The target is an Apea-like HEPN domain-containing protein.

Target sequence: MHFPHWQHFLSLERDFIETIEFVELNQSNDGAFSVAYTKLFLAICSEIDVVAKLVCKKINASSSARNIGDYCSEIIGKYPSFHTVECMIPRYGINIQPWASWSGSSNPSWWQDHNKVKHQRDTHSTLANQKNVKESLCGLFCLLLYLYQPELYSATLNPLPVLLDYERMPGHLSVNPGAVLPDIPR

Starting minibinder sequence: MKEYDISELPEAGQEHVFESLSKQLEIAREALNNPELSDEEKARVVREVIEEVERRLKIYFAPLR

Predicted structure:
Amino acid sequence: MHFPHWQHFLSLERDFIETIEFVELNQSNDGAFSVAYTKLFLAICSEIDVVAKLVCKKINASSSARNIGDYCSEIIGKYPSFHTVECMIPRYGINIQPWASWSGSSNPSWWQDHNKVKHQRDTHSTLANQKNVKESLCGLFCLLLYLYQPELYSATLNPLPVLLDYERMPGHLSVNPGAVLPDIPR
Amino acid sequence: MKEYDISELPEAGQEHVFESLSKQLEIAREALNNPELSDEEKARVVREVIEEVERRLKIYFAPLR
């Protein structure tokens, strides 16, 4: 496989899909919380930390990035428009910019909430909710899209995600339909 | 040809499918109408649009269970 960590992402996506059988994916359920969401939310954000460091090392092999502020500085420094990347959940008509707060160098709300859940589970269990799970899962997906460059430029994700997708910037002369992301050469 | 039942999607998903596929068709139309593209380049763009439509349909209608 050309895409390390892809099977781990697919596992996390499958776990989220399983929750949808019990709590429909709908804005009315944004605040739905559970032990299952707690487990999933923490697992997703742990993987985000791993993948964000890998993206930083891909940008600069000597990277010593170790916190979300470091990831912001290094990733936005290389990819100034990364904060605009949109993840979609097409069958539900959902579009999310999970890194939008990085336009102002502030942490995503789902990252801040994950830290509260991680450190003060007894008082913040309602923050482990459907909204935060879906947004963090989208955040992980966006990082993986950039981690997989240039390989994704000439290949497609395989297996495909079941739920998530991204909007590709169509190019009339593109030889690779999956390769157009902000600040990635064509 | 696989049958796709759009009515099985949530209402917001039904609207998204229409808009998403319409955008892909517009890419093909723009390429076919572009006098600066060769016939080979037009054919390549149309092929890419067809493949992208097929990929999106797989995602929209993938079984969740």

All structures here are computed models, and the binding outcomes are predictions drawn from them, not measurements.

## Round 1: E52D

Problem: The starting design is the first reference. Glu52, in the binder's second helix, forms a salt bridge with target Arg168. What does shortening it with E52D do?

Solution: The calculation has no real preference, so the reference stays. Asp52 loses the bridge and only grazes target Leu173, while binder Arg55 gains contact with target Met169. The bridge seems dispensable.

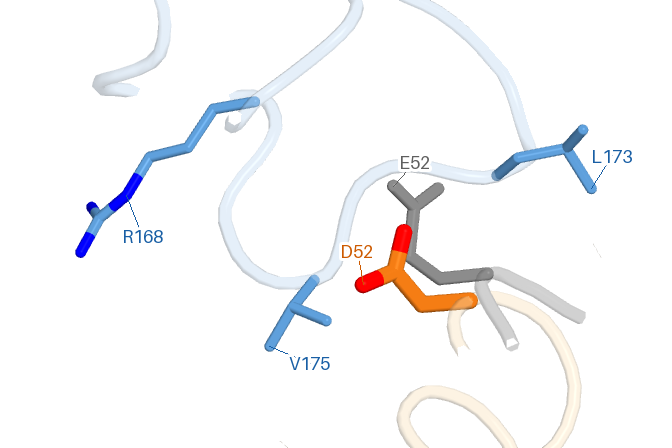
E52D, with the old side chain gray, the new one orange, and target Arg168, Leu173 and Val175 blue. Each close-up shows one of several predicted models, with close polar atoms joined by dashes; a bond that most other predictions lack is treated as absent in the text.

## Round 2: R56M

Problem: Arg56, in the same binder helix, pairs with target Glu167. How does the uncharged replacement R56M fare?

Solution: It is disfavored by the calculation and dropped. The binder can no longer be placed reliably, probably because methionine offers length without the charge to pair with Glu167.

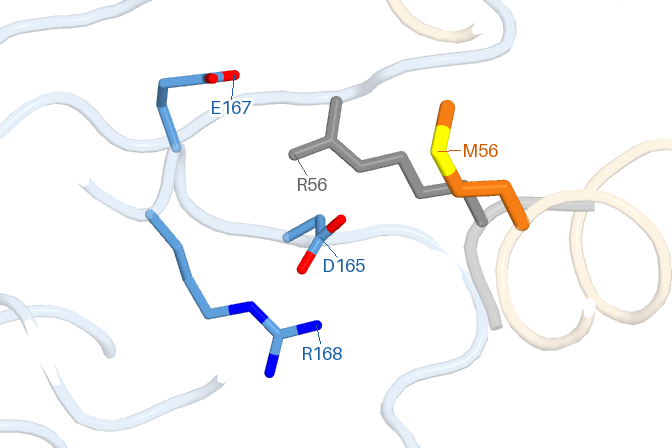
R56M overlaid on the reference pose, with target Asp165, Glu167 and Arg168.

## Round 3: Y60L

Problem: Tyr60, late in the binder's second helix, rests on target Pro90 and makes a backbone hydrogen bond with target Arg91. What follows from Y60L?

Solution: The calculation favors it, and it becomes the reference. Leu60 keeps both interactions, so neither requires the ring. Binder Ile27 gains target Asn176, while binder His16 and Ile59 lose target Gly93 and Pro90, respectively. These shifts do not clearly explain the gain.

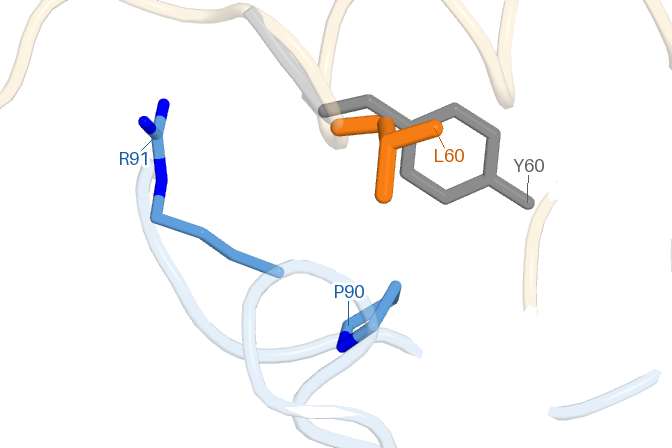
Y60L beside target Pro90 and Arg91.

## Round 4: R55V

Problem: Arg55, in the binder's second helix, forms a salt bridge with target Asp165. What happens with R55V?

Solution: This mutation is strongly disfavored and is discarded, with no dependable binding arrangement in the model. Valine cannot pair with Asp165, and its branched shape suits helices poorly; either may contribute.

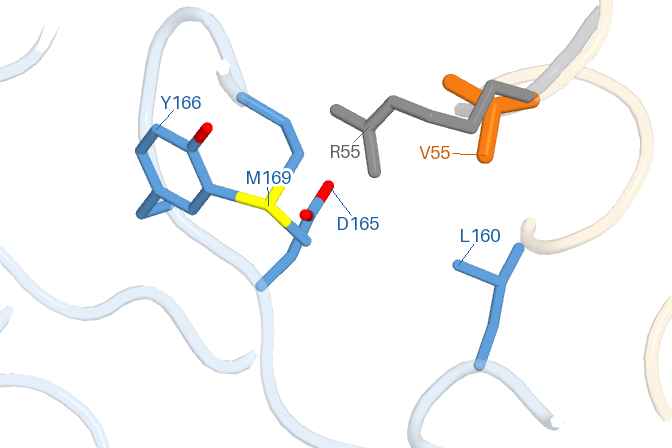
R55V overlaid on the reference pose, with target Leu160, Asp165, Tyr166 and Met169.

## Round 5: L9K/R44P

Problem: Leu9, in a binder loop, brushes target Arg91, and Arg44, in the second helix, brushes target Ser174 and Val175. What is the effect of L9K/R44P?

Solution: The calculation heavily disfavors the pair, and neither is kept. The binder's placement becomes uncertain. Lysine may repel Arg91 and proline may break the helix, but their effects cannot be separated.

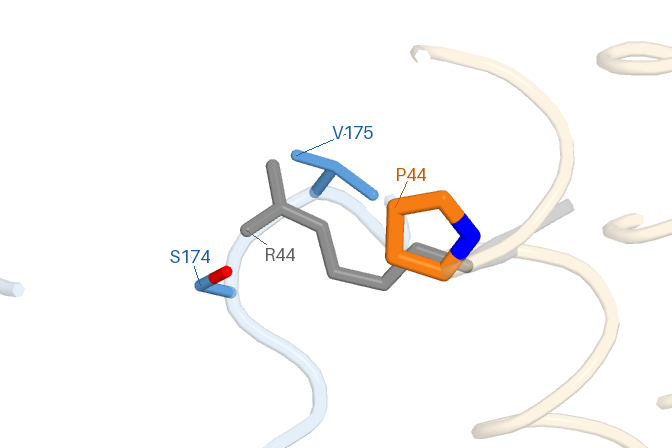
R44P overlaid on the reference pose, with target Ser174 and Val175.

## Round 6: R44K/R56Q

Problem: Binder Arg44 lightly touches target Ser174 and Val175, while binder Arg56 bridges to target Glu167. How does R44K/R56Q compare with the reference?

Solution: It is disfavored by a wide margin and set aside, and no trustworthy complex emerges. Lysine preserves a charge whereas glutamine removes one, so the Glu167 bridge is the likelier issue, in line with round 2. R44K may also contribute.

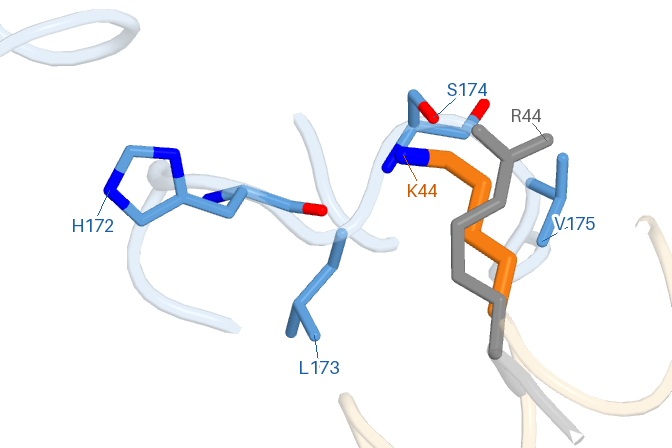
R44K overlaid on the reference pose, with target His172, Leu173, Ser174 and Val175.

## Round 7: Q24M

Problem: Gln24, in the binder's first helix, has no consistent contact with the target. Does Q24M make a difference?

Solution: Favored by the calculation, Q24M joins Y60L in the reference. Met24 and binder Ile27 both settle against target Met169, with Ile27 leaving target Asn176. Binder Leu9 now packs against target Arg91, and binder Ala12 against target Tyr92. A small hydrophobic cluster around Met169 plausibly explains the gain.

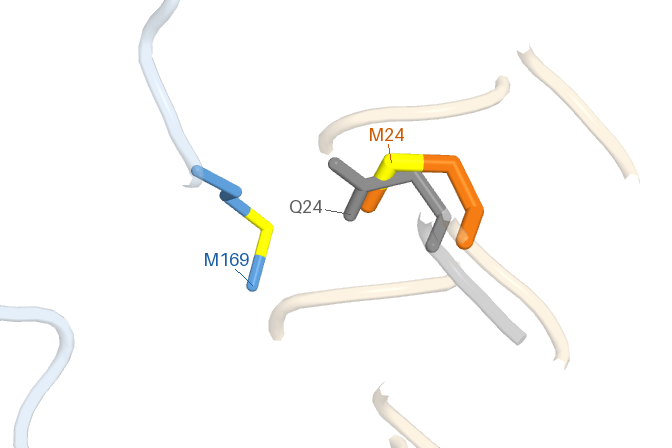
Q24M beside target Met169.

## Round 8: H16L/R44F

Problem: His16, in the binder's first helix, lies against target Pro90, and binder Arg44 skims target Val175. What comes of making both hydrophobic with H16L/R44F?

Solution: The calculation strongly disfavors the combination, so the reference holds. With no reliable docking geometry, contacts cannot explain why. One or both sites may need a polar side chain.

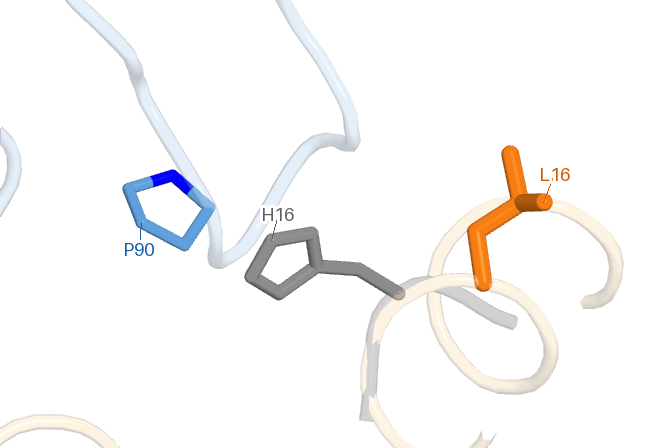
H16L overlaid on the reference pose, with target Pro90.

## Round 9: L60Y/L64I

Problem: Binder Leu60 contacts target Pro90 and has a backbone hydrogen bond with target Arg91. Leu64, in the binder's tail loop, packs against target Ile17 and Arg91. Where does L60Y/L64I lead?

Solution: The pair is disfavored and is not carried forward. Tyr60 keeps its position's contacts, but Ile64 loses Ile17. Binder His16 regains target Gly93, while the binder loses Ala12's packing with target Tyr92, Gly13's backbone hydrogen bond with target Arg91 and Lys23's salt bridge with target Glu167. These losses may explain the result, though neither mutation can be singled out.

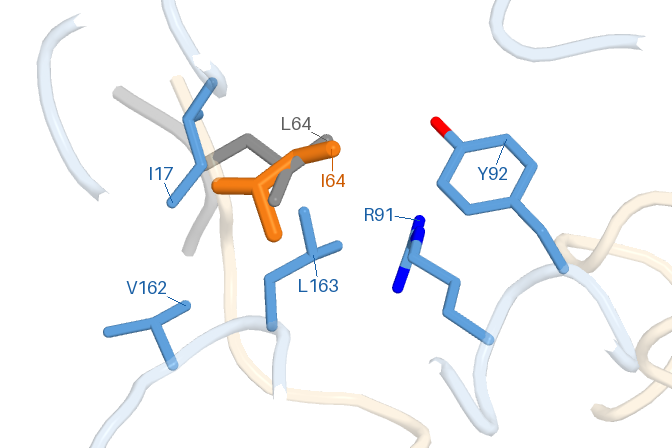
L64I among target Ile17, Arg91, Tyr92, Val162 and Leu163.

## Round 10: H16D

Problem: Binder His16 still sits against target Pro90. What does the small, acidic replacement H16D do?

Solution: It is sharply disfavored by the calculation and dropped. The model finds no convincing placement. A negative charge may be costly beside the nonpolar proline ring, where it would shed water without gaining a partner.

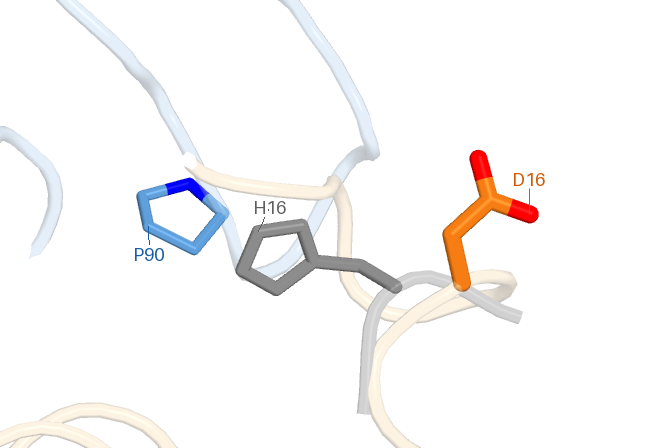
H16D overlaid on the reference pose, with target Pro90.

## Round 11: H16S/L60Y

Problem: Binder His16 and Leu60 both touch target Pro90, and Leu60 also has its backbone hydrogen bond with target Arg91. How does H16S/L60Y fare?

Solution: The calculation favors the pair, which enters the reference. Ser16 only grazes target Pro90 and Gly93, Tyr60 keeps both interactions, and binder Ile59 returns to Pro90. Binder Ala12, Gly13 and Lys58 lose their contacts with target Tyr92, Arg91 and Leu160, respectively.

Leucine was preferred to tyrosine in round 3, when position 16 held histidine. A small, neutral serine may leave more room for tyrosine near Pro90, but H16S is not tested alone, so the credit belongs to the pair.

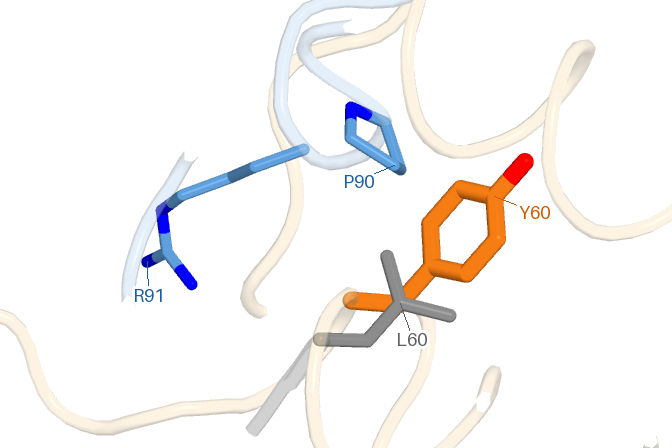
L60Y beside target Pro90 and Arg91.

## Round 12: F61H/R65K

Problem: Phe61, ending the binder's second helix, has only glancing contact with target Arg91, as does the binder's terminal Arg65 with target Glu21. What happens with F61H/R65K?

Solution: The variant is heavily disfavored and left behind, and its position on the target is unresolved. Such faint contacts do not explain so large an effect. Phe61 might support the binder's own fold, but neither mutation is isolated.

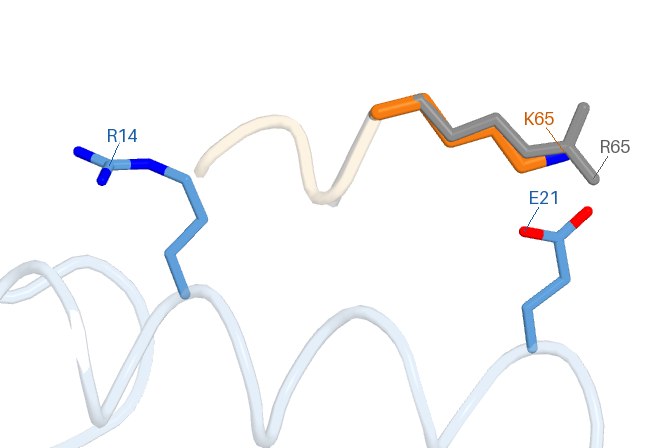
R65K with target Arg14 and Glu21.

## Round 13: L64I

Problem: Binder Leu64 now makes a backbone hydrogen bond with target Arg14, besides packing against target Ile17 and Arg91. What does L64I do alone?

Solution: It is neither favored nor disfavored, so leucine stays. Ile64 retains only the Arg91 packing, and binder Tyr60 loses its hydrogen bond with that residue. The lost contacts seem expendable here, which cautions against blaming L64I alone for round 9.

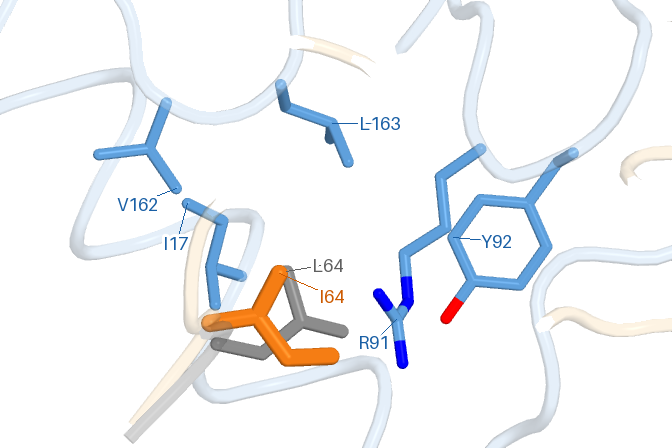
L64I with target Ile17, Arg91, Tyr92, Val162 and Leu163.

## Round 14: L9E

Problem: The binder's loop residue Leu9 packs against target Arg91. What results when L9E puts a negative charge beside that arginine?

Solution: The calculation strongly disfavors it, and Leu9 is retained. No well-defined complex is predicted. Leucine probably rests on the hydrocarbon part of Arg91, a contact that an opposite charge does not automatically replace.

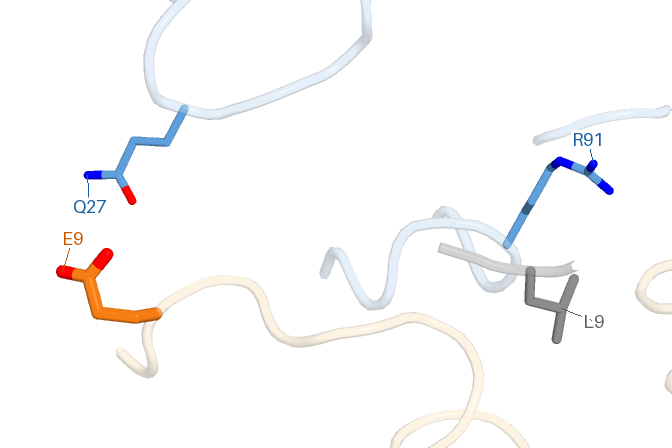
L9E overlaid on the reference pose, with target Gln27 and Arg91.

## Round 15: E36S

Problem: Glu36, in the loop between the binder's helices, makes no lasting target contact. Does E36S matter?

Solution: The calculation is essentially indifferent, and the reference is unchanged. Ser36 also has no steady partner on the target, probably because this position faces solvent.

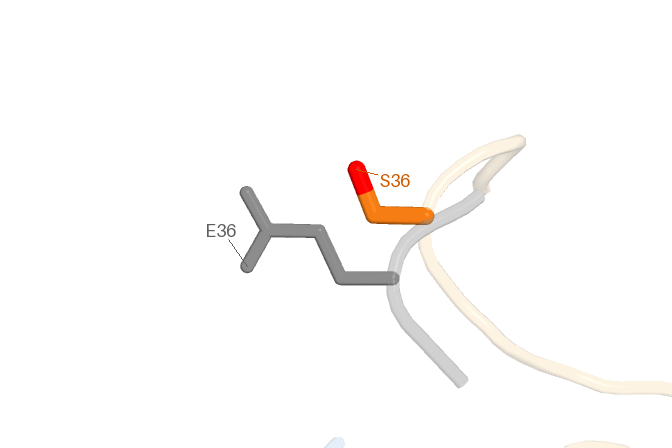
E36S, with no target residue near enough to draw.

## What the predictions favor

The best design is the reference from round 11, which the calculation strongly favors over the start. It carries H16S/Q24M, with position 60 back at tyrosine.

Final sequence: MKEYDISELPEAGQESVFESLSKMLEIAREALNNPELSDEEKARVVREVIEEVERRLKIYFAPLR

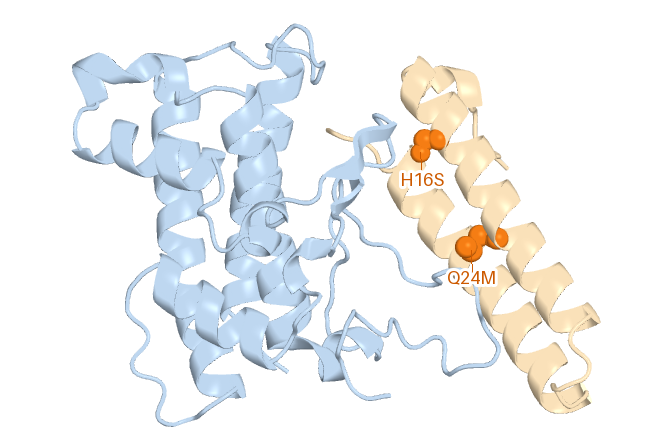
The final complex, with the target pale blue, the binder pale orange, and the changed side chains Ser16 and Met24 as orange spheres.

The predictions favor a binder that meets the target's acidic loop residues with long, positive side chains: Arg55 for target Asp165, and Arg56 and Lys23 for target Glu167. Around target Pro90, Arg91 and Tyr92, they favor nonpolar packing from binder Leu9, Pro10, Ile59, Tyr60 and Leu64, the last also reaching target Arg14 and Ile17. Binder positions 16 and 60 are best considered together, with serine and tyrosine the preferred pairing among those tried.

Hydrophobic binder residues complete the modelled interface: Ile27 on target Met169, Val45 on target Leu173 and Leu37 on target Ser174. Methionine is favored at binder position 24, although its own contact with Met169 is not a steady feature of the final model.

The predictions argue against removing the charge at binder position 55 or 56, and against acidic residues at 9 or 16. Changes at 44, 61 and 65 also call for caution: they were tried only in pairs, but every such pair was strongly disfavored, however lightly those positions touch the target.